Side-chain preferences of a nanobody against an archaeal TusA family protein

The surface covered by the nanobody is built around a β-strand of the target, with exposed backbone and hydrophobic side chains, flanked by acidic residues, a helix and the N-terminal loop. The target is a TusA family sulfurtransferase from a Candidatus Heimdallarchaeota archaeon. All structures and binding outcomes described here come from computation, and none has been measured.

Target sequence: MSNESSEVIGIVIDMTDKECPAVLFELKVSMAKIKVGEILKLITNRPKSQKNIPKWCLNNNHELFLMDSSNGKYIFYIKRKH

Starting nanobody: QVQLQESGGGLVQAGGSLRLSCAASGSISGGNSKGWYRQAPGKEREFVAAIKRDGSTLYADSVKGRFTISRDNAKNTVYLQMNSLKPEDTAVYYCAVLRIGVGATMYWGQGTQVTVSS

Structure prediction before any mutation:
């Protein structure tokens, strides 16, 4: 068990002005483009993403590392687990 | 009333070091992920570093190799060791905790000022 491991961001997807179905579709597609253990950074400006993205992560067994919400901008850091 | 309390900020010369601490209390002490963000005047708040319950970490590219996040679970405290500081690191540093229960919620501290002079 490593106490000093550092994760790598494998992809950044900017889904500003996109509706939730399109955001979730792109999240699924982009998750497949990174290696297991890498981080996907997702940017959106839809308030519903604060509920929808964490729910997607749980339902798909991926790990939400952190999120940020300020100035109408929502950022999610998601680790691919499988 | 404060559930996240940052400390350790201050004024330091470039090349110097600081260690930030963030003590968590109440319902957020058991959060799933803990981290640090920063905001310089006139700029958007930006991610700096995070550590998950399982010990895995994530760093912004601008701080890799210079900053180290760590934690003491017994004290419900997360730390940010900042080495080789640059004037560009000048910002208010915010502690943050992600809790996942029914939904996901981020909790934020009040911030601590870090000023790096050349």
């Amino acid at each position: 068990m490593s106490n000093e491991s550092s994760e790598v961001i494998g992809i950044v997807i900017d889904m500003t002005d996109k509706e939730c179905p399109a955001v979730l579709f792109e999240l699924k597609v982009s998750m497949a483009k990174i290696k297991v253990g890498e981080i996907l950074k997702l940017i959106t400006n839809r308030p519903k993403s604060q509920k929808n993205i964490p729910k997607w992560c749980l339902n798909n067994n991926h790990e939400l590392f952190l999120m940020d919400s300020s100035n109408g901008k929502y950022i999610f850091y998601i680790k691919r687990k499988h | 009333q404060v559930q996240l309390q940052e400390s350790g900020g201050g004024l330091v010369q470039a090349g110097g070091s600081l260690r930030l601490s963030c003590a968590a209390s109440g319902s957020i002490s058991g959060g799933n992920s803990k981290g640090w963000y920063r905001q310089a005047p006139g700029k958007e708040r930006e991610f700096v570093a995070a550590i998950k319950r399982d010990g895995s970490t994530l760093y912004a590219d601008s701080v890799k190799g210079r900053f180290t996040i760590s934690r003491d679970n017994a004290k419900n405290t997360v730390y940010l060791q900042m080495n080789s500081l640059k004037p560009e690191d000048t910002a208010v540093y915010y502690c943050a905790v992600l809790r996942i229960g029914v939904g996901a919620t981020m909790y934020w501290g009040q911030g601590t000022q870090v000023t790096v002079s050349s």

Residues are numbered sequentially along each chain, without an antibody numbering scheme. Substitutions are always in the nanobody, and residues of its partner are marked as the target's. Each design is made from, and compared with, the baseline, meaning the best design so far.

1. The first design combines S33N in CDR1 with S56T in CDR2. S33 hydrogen-bonds to the backbone of target F65, and S56 rests against target E7. The design ranks lower than the starting nanobody. No reliable binding arrangement emerges, so although either larger side chain might crowd its site, the cause remains open.

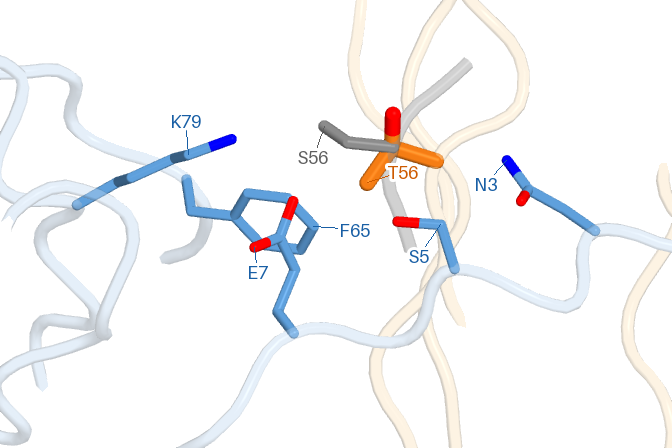
S56T near target E7 and F65, with the old side chain in gray, the new one in orange and target residues in blue. Each close-up shows one of several predicted models, with close polar atoms joined by dashes; the text counts only contacts that most of the models share.

2. S33Y replaces the same serine, while L58A and Y59F alter CDR2. L58 lies against target E7, I39, F65 and Y77, and Y59 against target S6. Computed binding goes down sharply. The complex cannot be modelled with confidence, but alanine would plausibly leave much of the leucine's largely hydrophobic site empty.

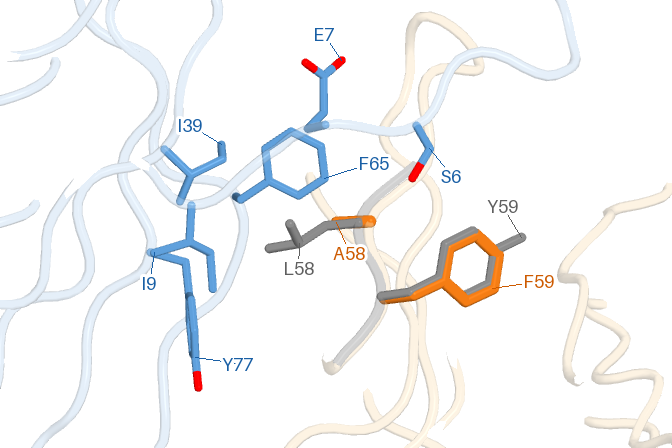
L58A and Y59F laid onto the baseline pose, near target S6, I39, F65 and Y77.

3. A50R and D54S both fall in CDR2. A50 touches target F65 and L66, while D54 sits near the like charge of target E63. The pair is predicted to weaken binding greatly, and its placement is uncertain. Any relief of repulsion may be outweighed by forcing a long, charged arginine against hydrophobic residues.

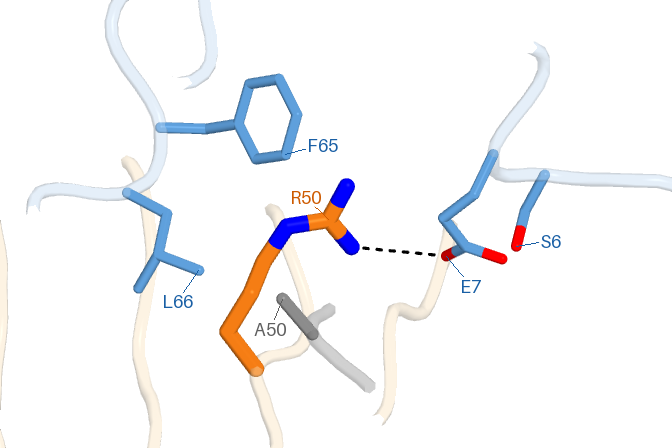
A50R near target F65 and L66.

4. G31N, T57A and L98Q span all three CDRs. G31 has no stable contact, T57 pairs its backbone with target S5 and E7, and L98 lies against target L64, L66 and M67. This design ranks far higher and becomes the baseline, carrying all three substitutions forward. Q98 hydrogen-bonds to the backbone of target M67, A57 keeps the backbone pairing, and N31 grazes target L64. Nanobody I100 and V102 gain contact with target L64 and P54, respectively, while the S33 hydrogen bond and a framework salt bridge disappear. Satisfying the strand's exposed backbone with glutamine is a plausible benefit, although no substitution is tested alone.

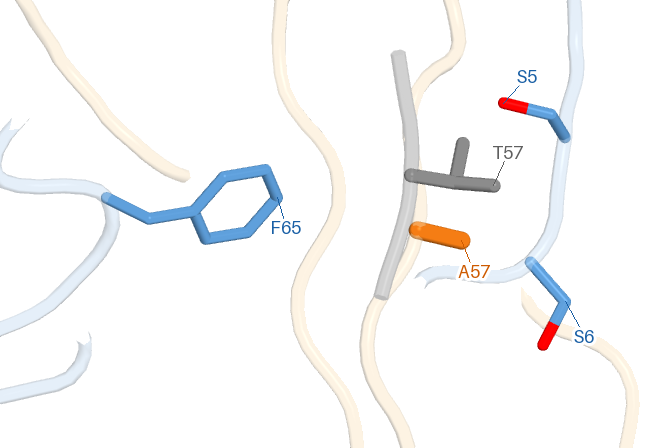
T57A near target S5, S6 and F65.

5. Next come N31S, G55I and Q98E. N31 only brushes target L64, G55 bonds through its backbone to target S5, and Q98 holds the backbone of target M67. Computed binding goes down. E98 keeps that hydrogen bond, but I55 trades the backbone pairing for contact with target N3, and S31 has no steady partner. The lost pairing, or a new negative charge near target D68, could be responsible.

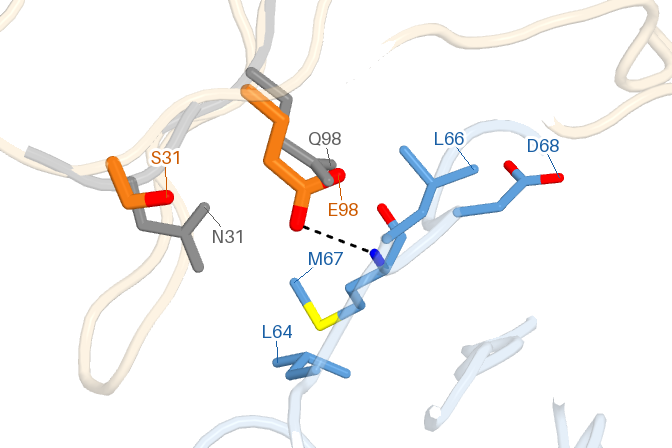
Q98E and N31S with target L64, L66, M67 and D68.

6. S33M changes a residue now in light contact with target F65 and L66, and A57Q one paired with target S5 and E7. Together they are predicted to diminish binding substantially. M33 lies against both hydrophobic residues, but Q57 pairs only with target E7, and nanobody A50 loses target L66. The extra bulk may prevent CDR2 from seating closely.

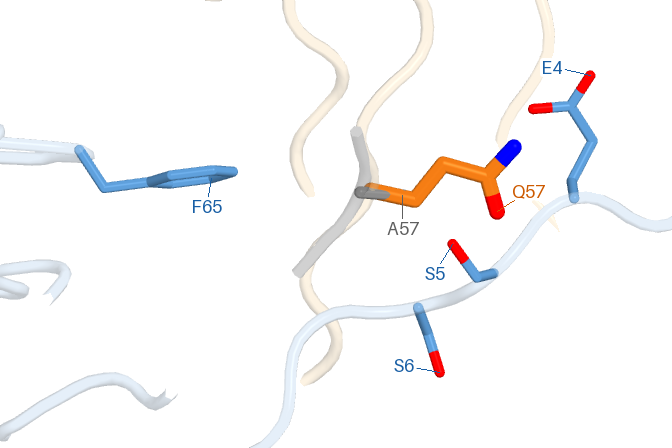
A57Q near target E4, S5 and S6.

7. A57S, L58V and Q98Y affect, respectively, the pairing with target S5 and E7, the packing against target I9, F65 and Y77, and the bond to target M67. The design ranks far lower, with no dependable model of the complex. Valine may be too short for its site, and tyrosine may be unable to reproduce the glutamine's hydrogen bond.

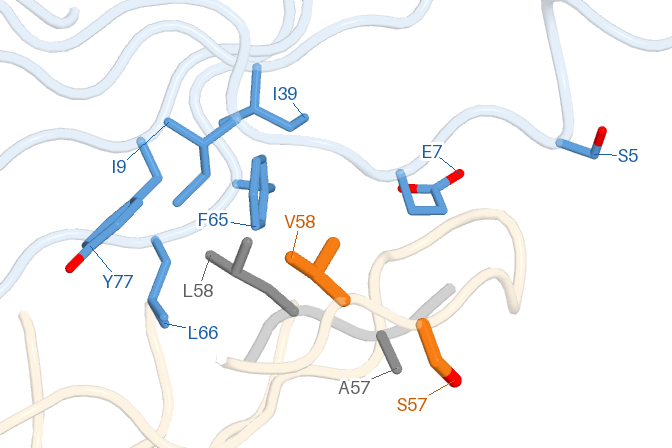
L58V and A57S near target S5, I9, F65 and Y77.

8. A50F, L58F and Y59L replace residues that touch target L66, the target I9/F65/Y77 cluster and target S6, respectively. A large fall in computed binding follows. The binding geometry is unresolved, though two new rings may be more than this part of the interface can hold.

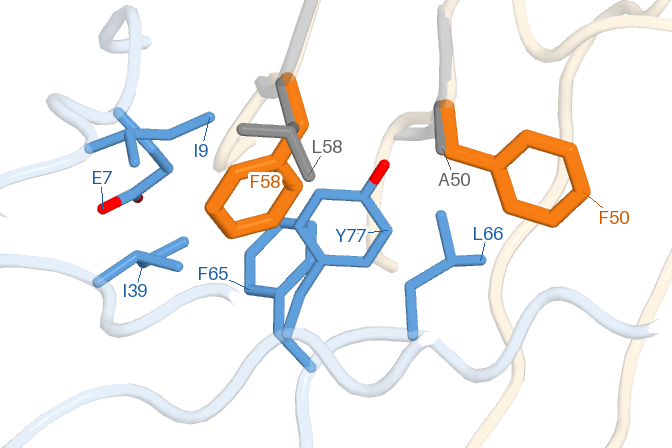
L58F and A50F laid onto the baseline pose, near target I9, F65, L66 and Y77.

9. A57I and L58I alter the backbone-pairing residue and its hydrophobic neighbour, while A104S changes a CDR3 contact with target M67. The design ranks lower. I57 retains the pairing and adds packing on target S5, and S104 still meets target M67. I58 touches target E7, I39, F65 and Y77 but not I9. Its different branching may fit less well, or serine may suit methionine less than alanine does.

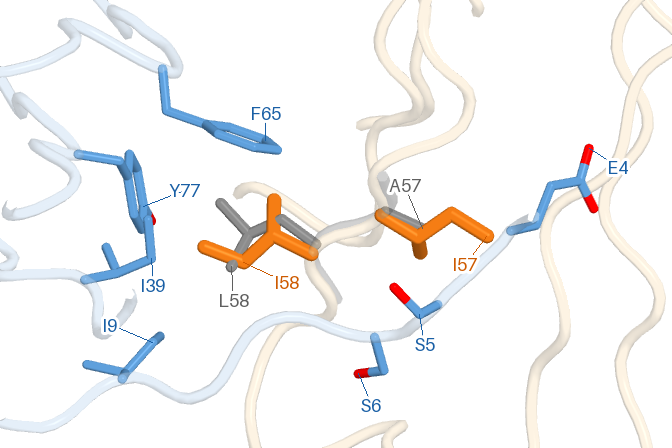
L58I and A57I near target S5, I9, I39, F65 and Y77.

10. S56K replaces a serine that hydrogen-bonds to target E7 and touches target F65. In CDR3, I100W and V102I change contacts with target L64 and P54, respectively. The combination is predicted to weaken binding. W100 bonds to the backbone of target L64 and spreads over target L66 and M67, and nanobody S33 recovers its hydrogen bond. However, K56 merely rests against target E7 and I102 makes no stable contact, losses that may outweigh the gains.

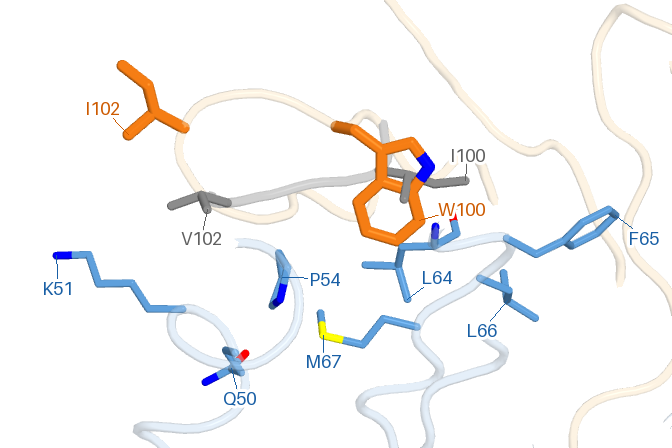
I100W and V102I with target P54, L64, L66 and M67.

11. L58D changes the leucine against target I9, F65 and Y77, and I100V the isoleucine against target L64. Computed binding drops steeply, and no trustworthy pose is found. Burying a carboxylate among hydrophobic residues, close to acidic target E7, is the likelier cause.

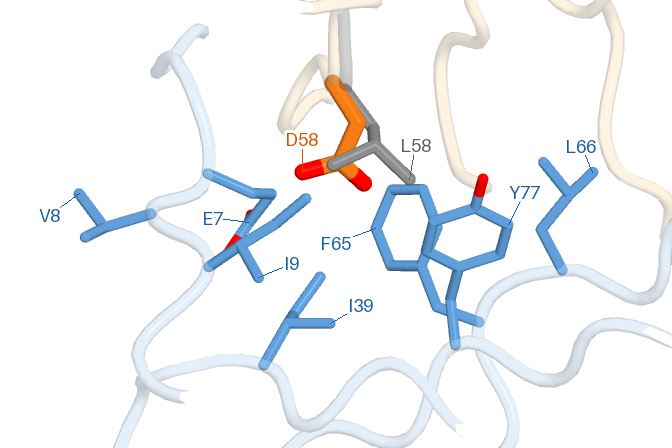
L58D laid onto the baseline pose, near target E7, I9, F65 and Y77.

12. K52N, S56I and Y59T all lie in CDR2, where K52 forms a salt bridge with target E63, S56 bonds to target E7 and Y59 touches target S6. The design ranks much lower. N52 offers only a neutral hydrogen bond, I56 packs without bonding, and T59 scarcely reaches target S6. Nanobody D54 again lies near target E63, so the loop probably complements this acidic edge less well.

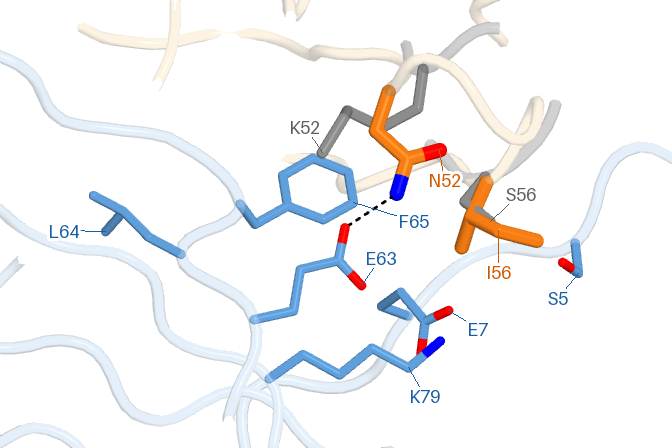
S56I and K52N near target E7, E63 and F65.

13. K34T alters a CDR1 residue without stable target contact, and Q98F the glutamine bonded to target M67. They are predicted to diminish binding greatly. F98 lies along target L64 to M67 without the hydrogen bond, and the nanobody shifts, bringing its K52 near the like charge of target K79. Broader hydrophobic contact apparently does not compensate.

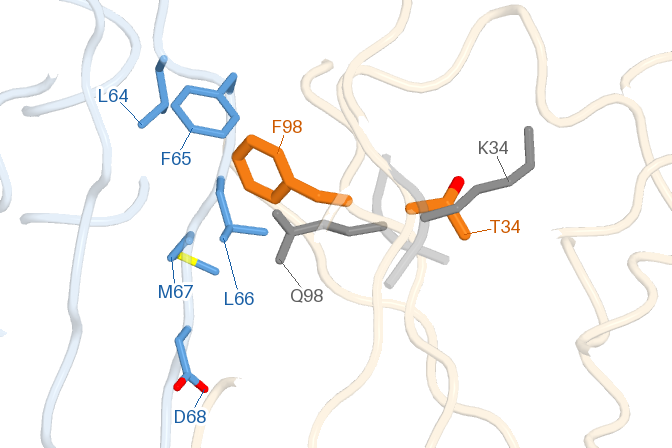
Q98F and K34T with target L64, F65, L66 and M67.

14. G55N and Q98L replace residues bonded to the backbone of target S5 and M67, respectively. G101M changes a glycine that skims target Q50, P54, L64 and M67. Computed binding goes down markedly, leaving the pose in doubt. Leucine cannot make the glutamine's bond, and either glycine may be needed for its loop's shape.

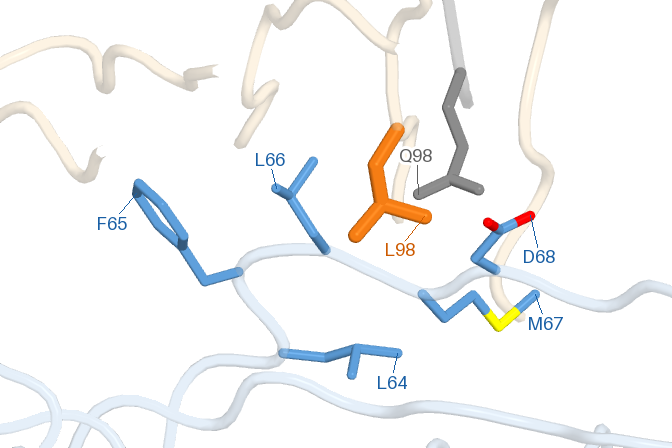
Q98L near target L64, L66 and M67.

15. A50M, K52I and L58T change the contact with target L66, the salt bridge with target E63 and the packing on the target I9/F65/Y77 cluster. This design ranks far below the baseline and has no convincing placement. Loss of the positive charge, added bulk at position 50 and a shorter, polar residue at 58 could each contribute.

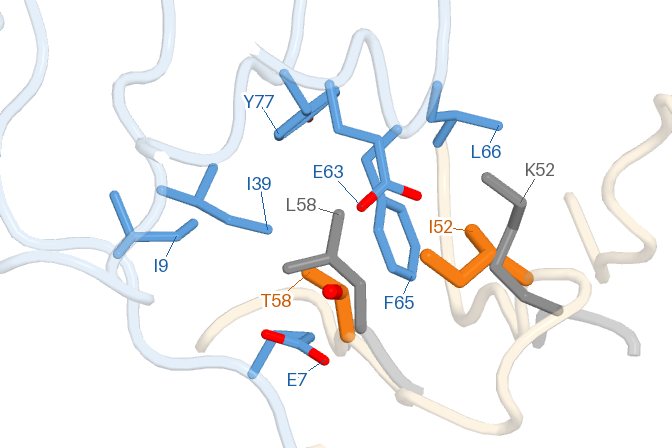
L58T and K52I laid onto the baseline pose, near target I9, E63, F65 and Y77.

16. S56I and L58M replace the hydrogen-bond partner of target E7 and the leucine against target I9, F65 and Y77. The predicted effect is a large weakening of binding. I56 only touches target E7, M58 contacts target E7 and I39 in place of I9, and nanobody A104 loses target M67. As in design 12, the missing hydroxyl is a reasonable suspect.

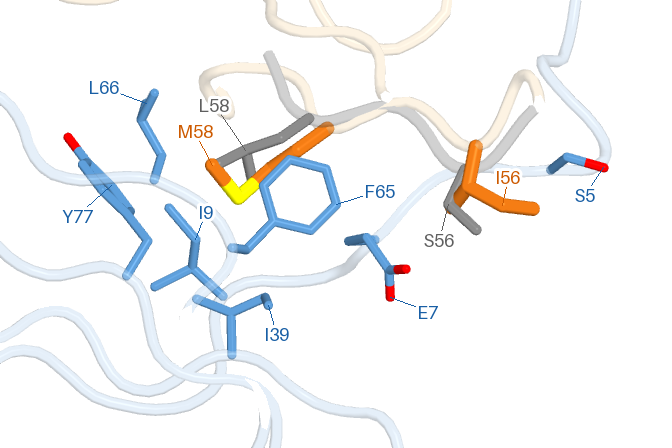
L58M and S56I near target E7, I9, I39, F65 and Y77.

17. A50L, S56N and G101E enlarge three small residues, which respectively touch target L66, bond to target E7 and lie close to target P54. The design ranks much lower, and its contacts cannot be assigned reliably. This fourth larger residue at position 50 again suggests limited room, though the other substitutions confound the comparison.

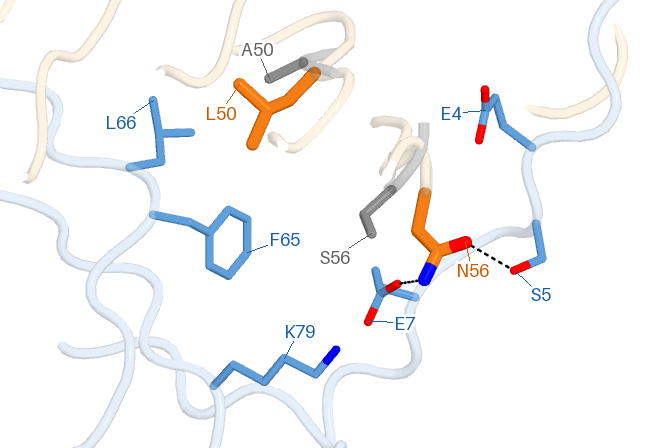
S56N and A50L near target E7, F65 and L66.

18. D54Q changes a residue that grazes target N3, and A57S the one paired with target S5 and E7. Computed binding is essentially unchanged, and the baseline stands. Q54 has no steady contact, while S57 keeps the pairing and adds a bond to the backbone of target S5. Both appear tolerated, which suggests that the loss in design 7 arose from its other substitutions.

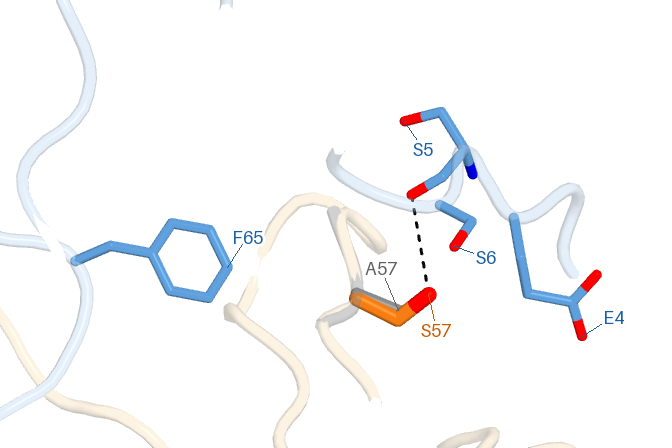
A57S near target E4, S5 and S6.

19. S33T and A104V enlarge a residue lightly touching target F65 and L66 and another resting on target M67. The pair is predicted to strengthen binding, and both are kept. T33 bonds to the backbone of target F65 and packs against that residue, while V104 stays on target M67. Nanobody K52 and Q98 gain packing on target E63 and L66, respectively, although V102 loses target P54. Modest added bulk probably improves the fit. The hydrogen bond alone seems insufficient, since S33 also makes it in designs 10, 12 and 13.

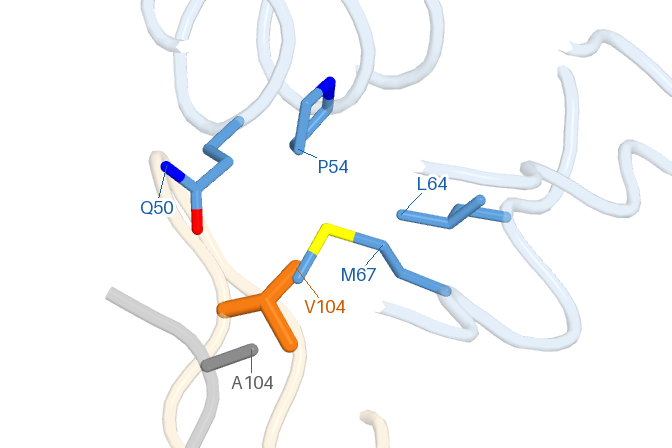
A104V near target P54, L64 and M67.

Design 19 is the best overall, carrying G31N, S33T, T57A, L98Q and A104V. It ranks far above the starting nanobody, and its interface is predicted with moderate confidence.

Final nanobody: QVQLQESGGGLVQAGGSLRLSCAASGSISGNNTKGWYRQAPGKEREFVAAIKRDGSALYADSVKGRFTISRDNAKNTVYLQMNSLKPEDTAVYYCAVQRIGVGVTMYWGQGTQVTVSS

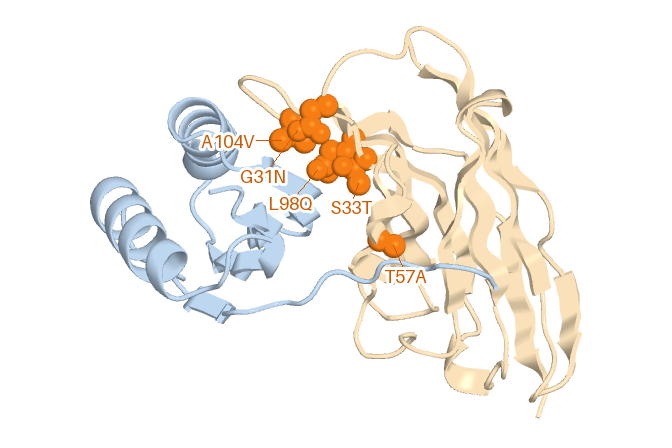
The final complex, with the target in pale blue, the nanobody in pale orange and side chains that differ from the start as orange spheres.

The predictions favor a binder that hydrogen-bonds to the target's exposed strand and packs closely around it, although grouped substitutions make each preference an inference. Nanobody T33 and Q98 satisfy the backbone of target F65 and M67, while I100 and V104 supply aliphatic contacts with target L64 and M67. In CDR2, the favored residues are alanine at 50 against target L66, lysine at 52 for target E63, serine at 56 for target E7, and leucine at 58 against target I9, F65 and Y77. Position 57 pairs through its backbone with the target's N-terminal loop and accepts alanine or serine. The predictions disfavor bulk at 33 and 50, replacement of K52, S56 or L58, and a hydrophobic or acidic residue at 98.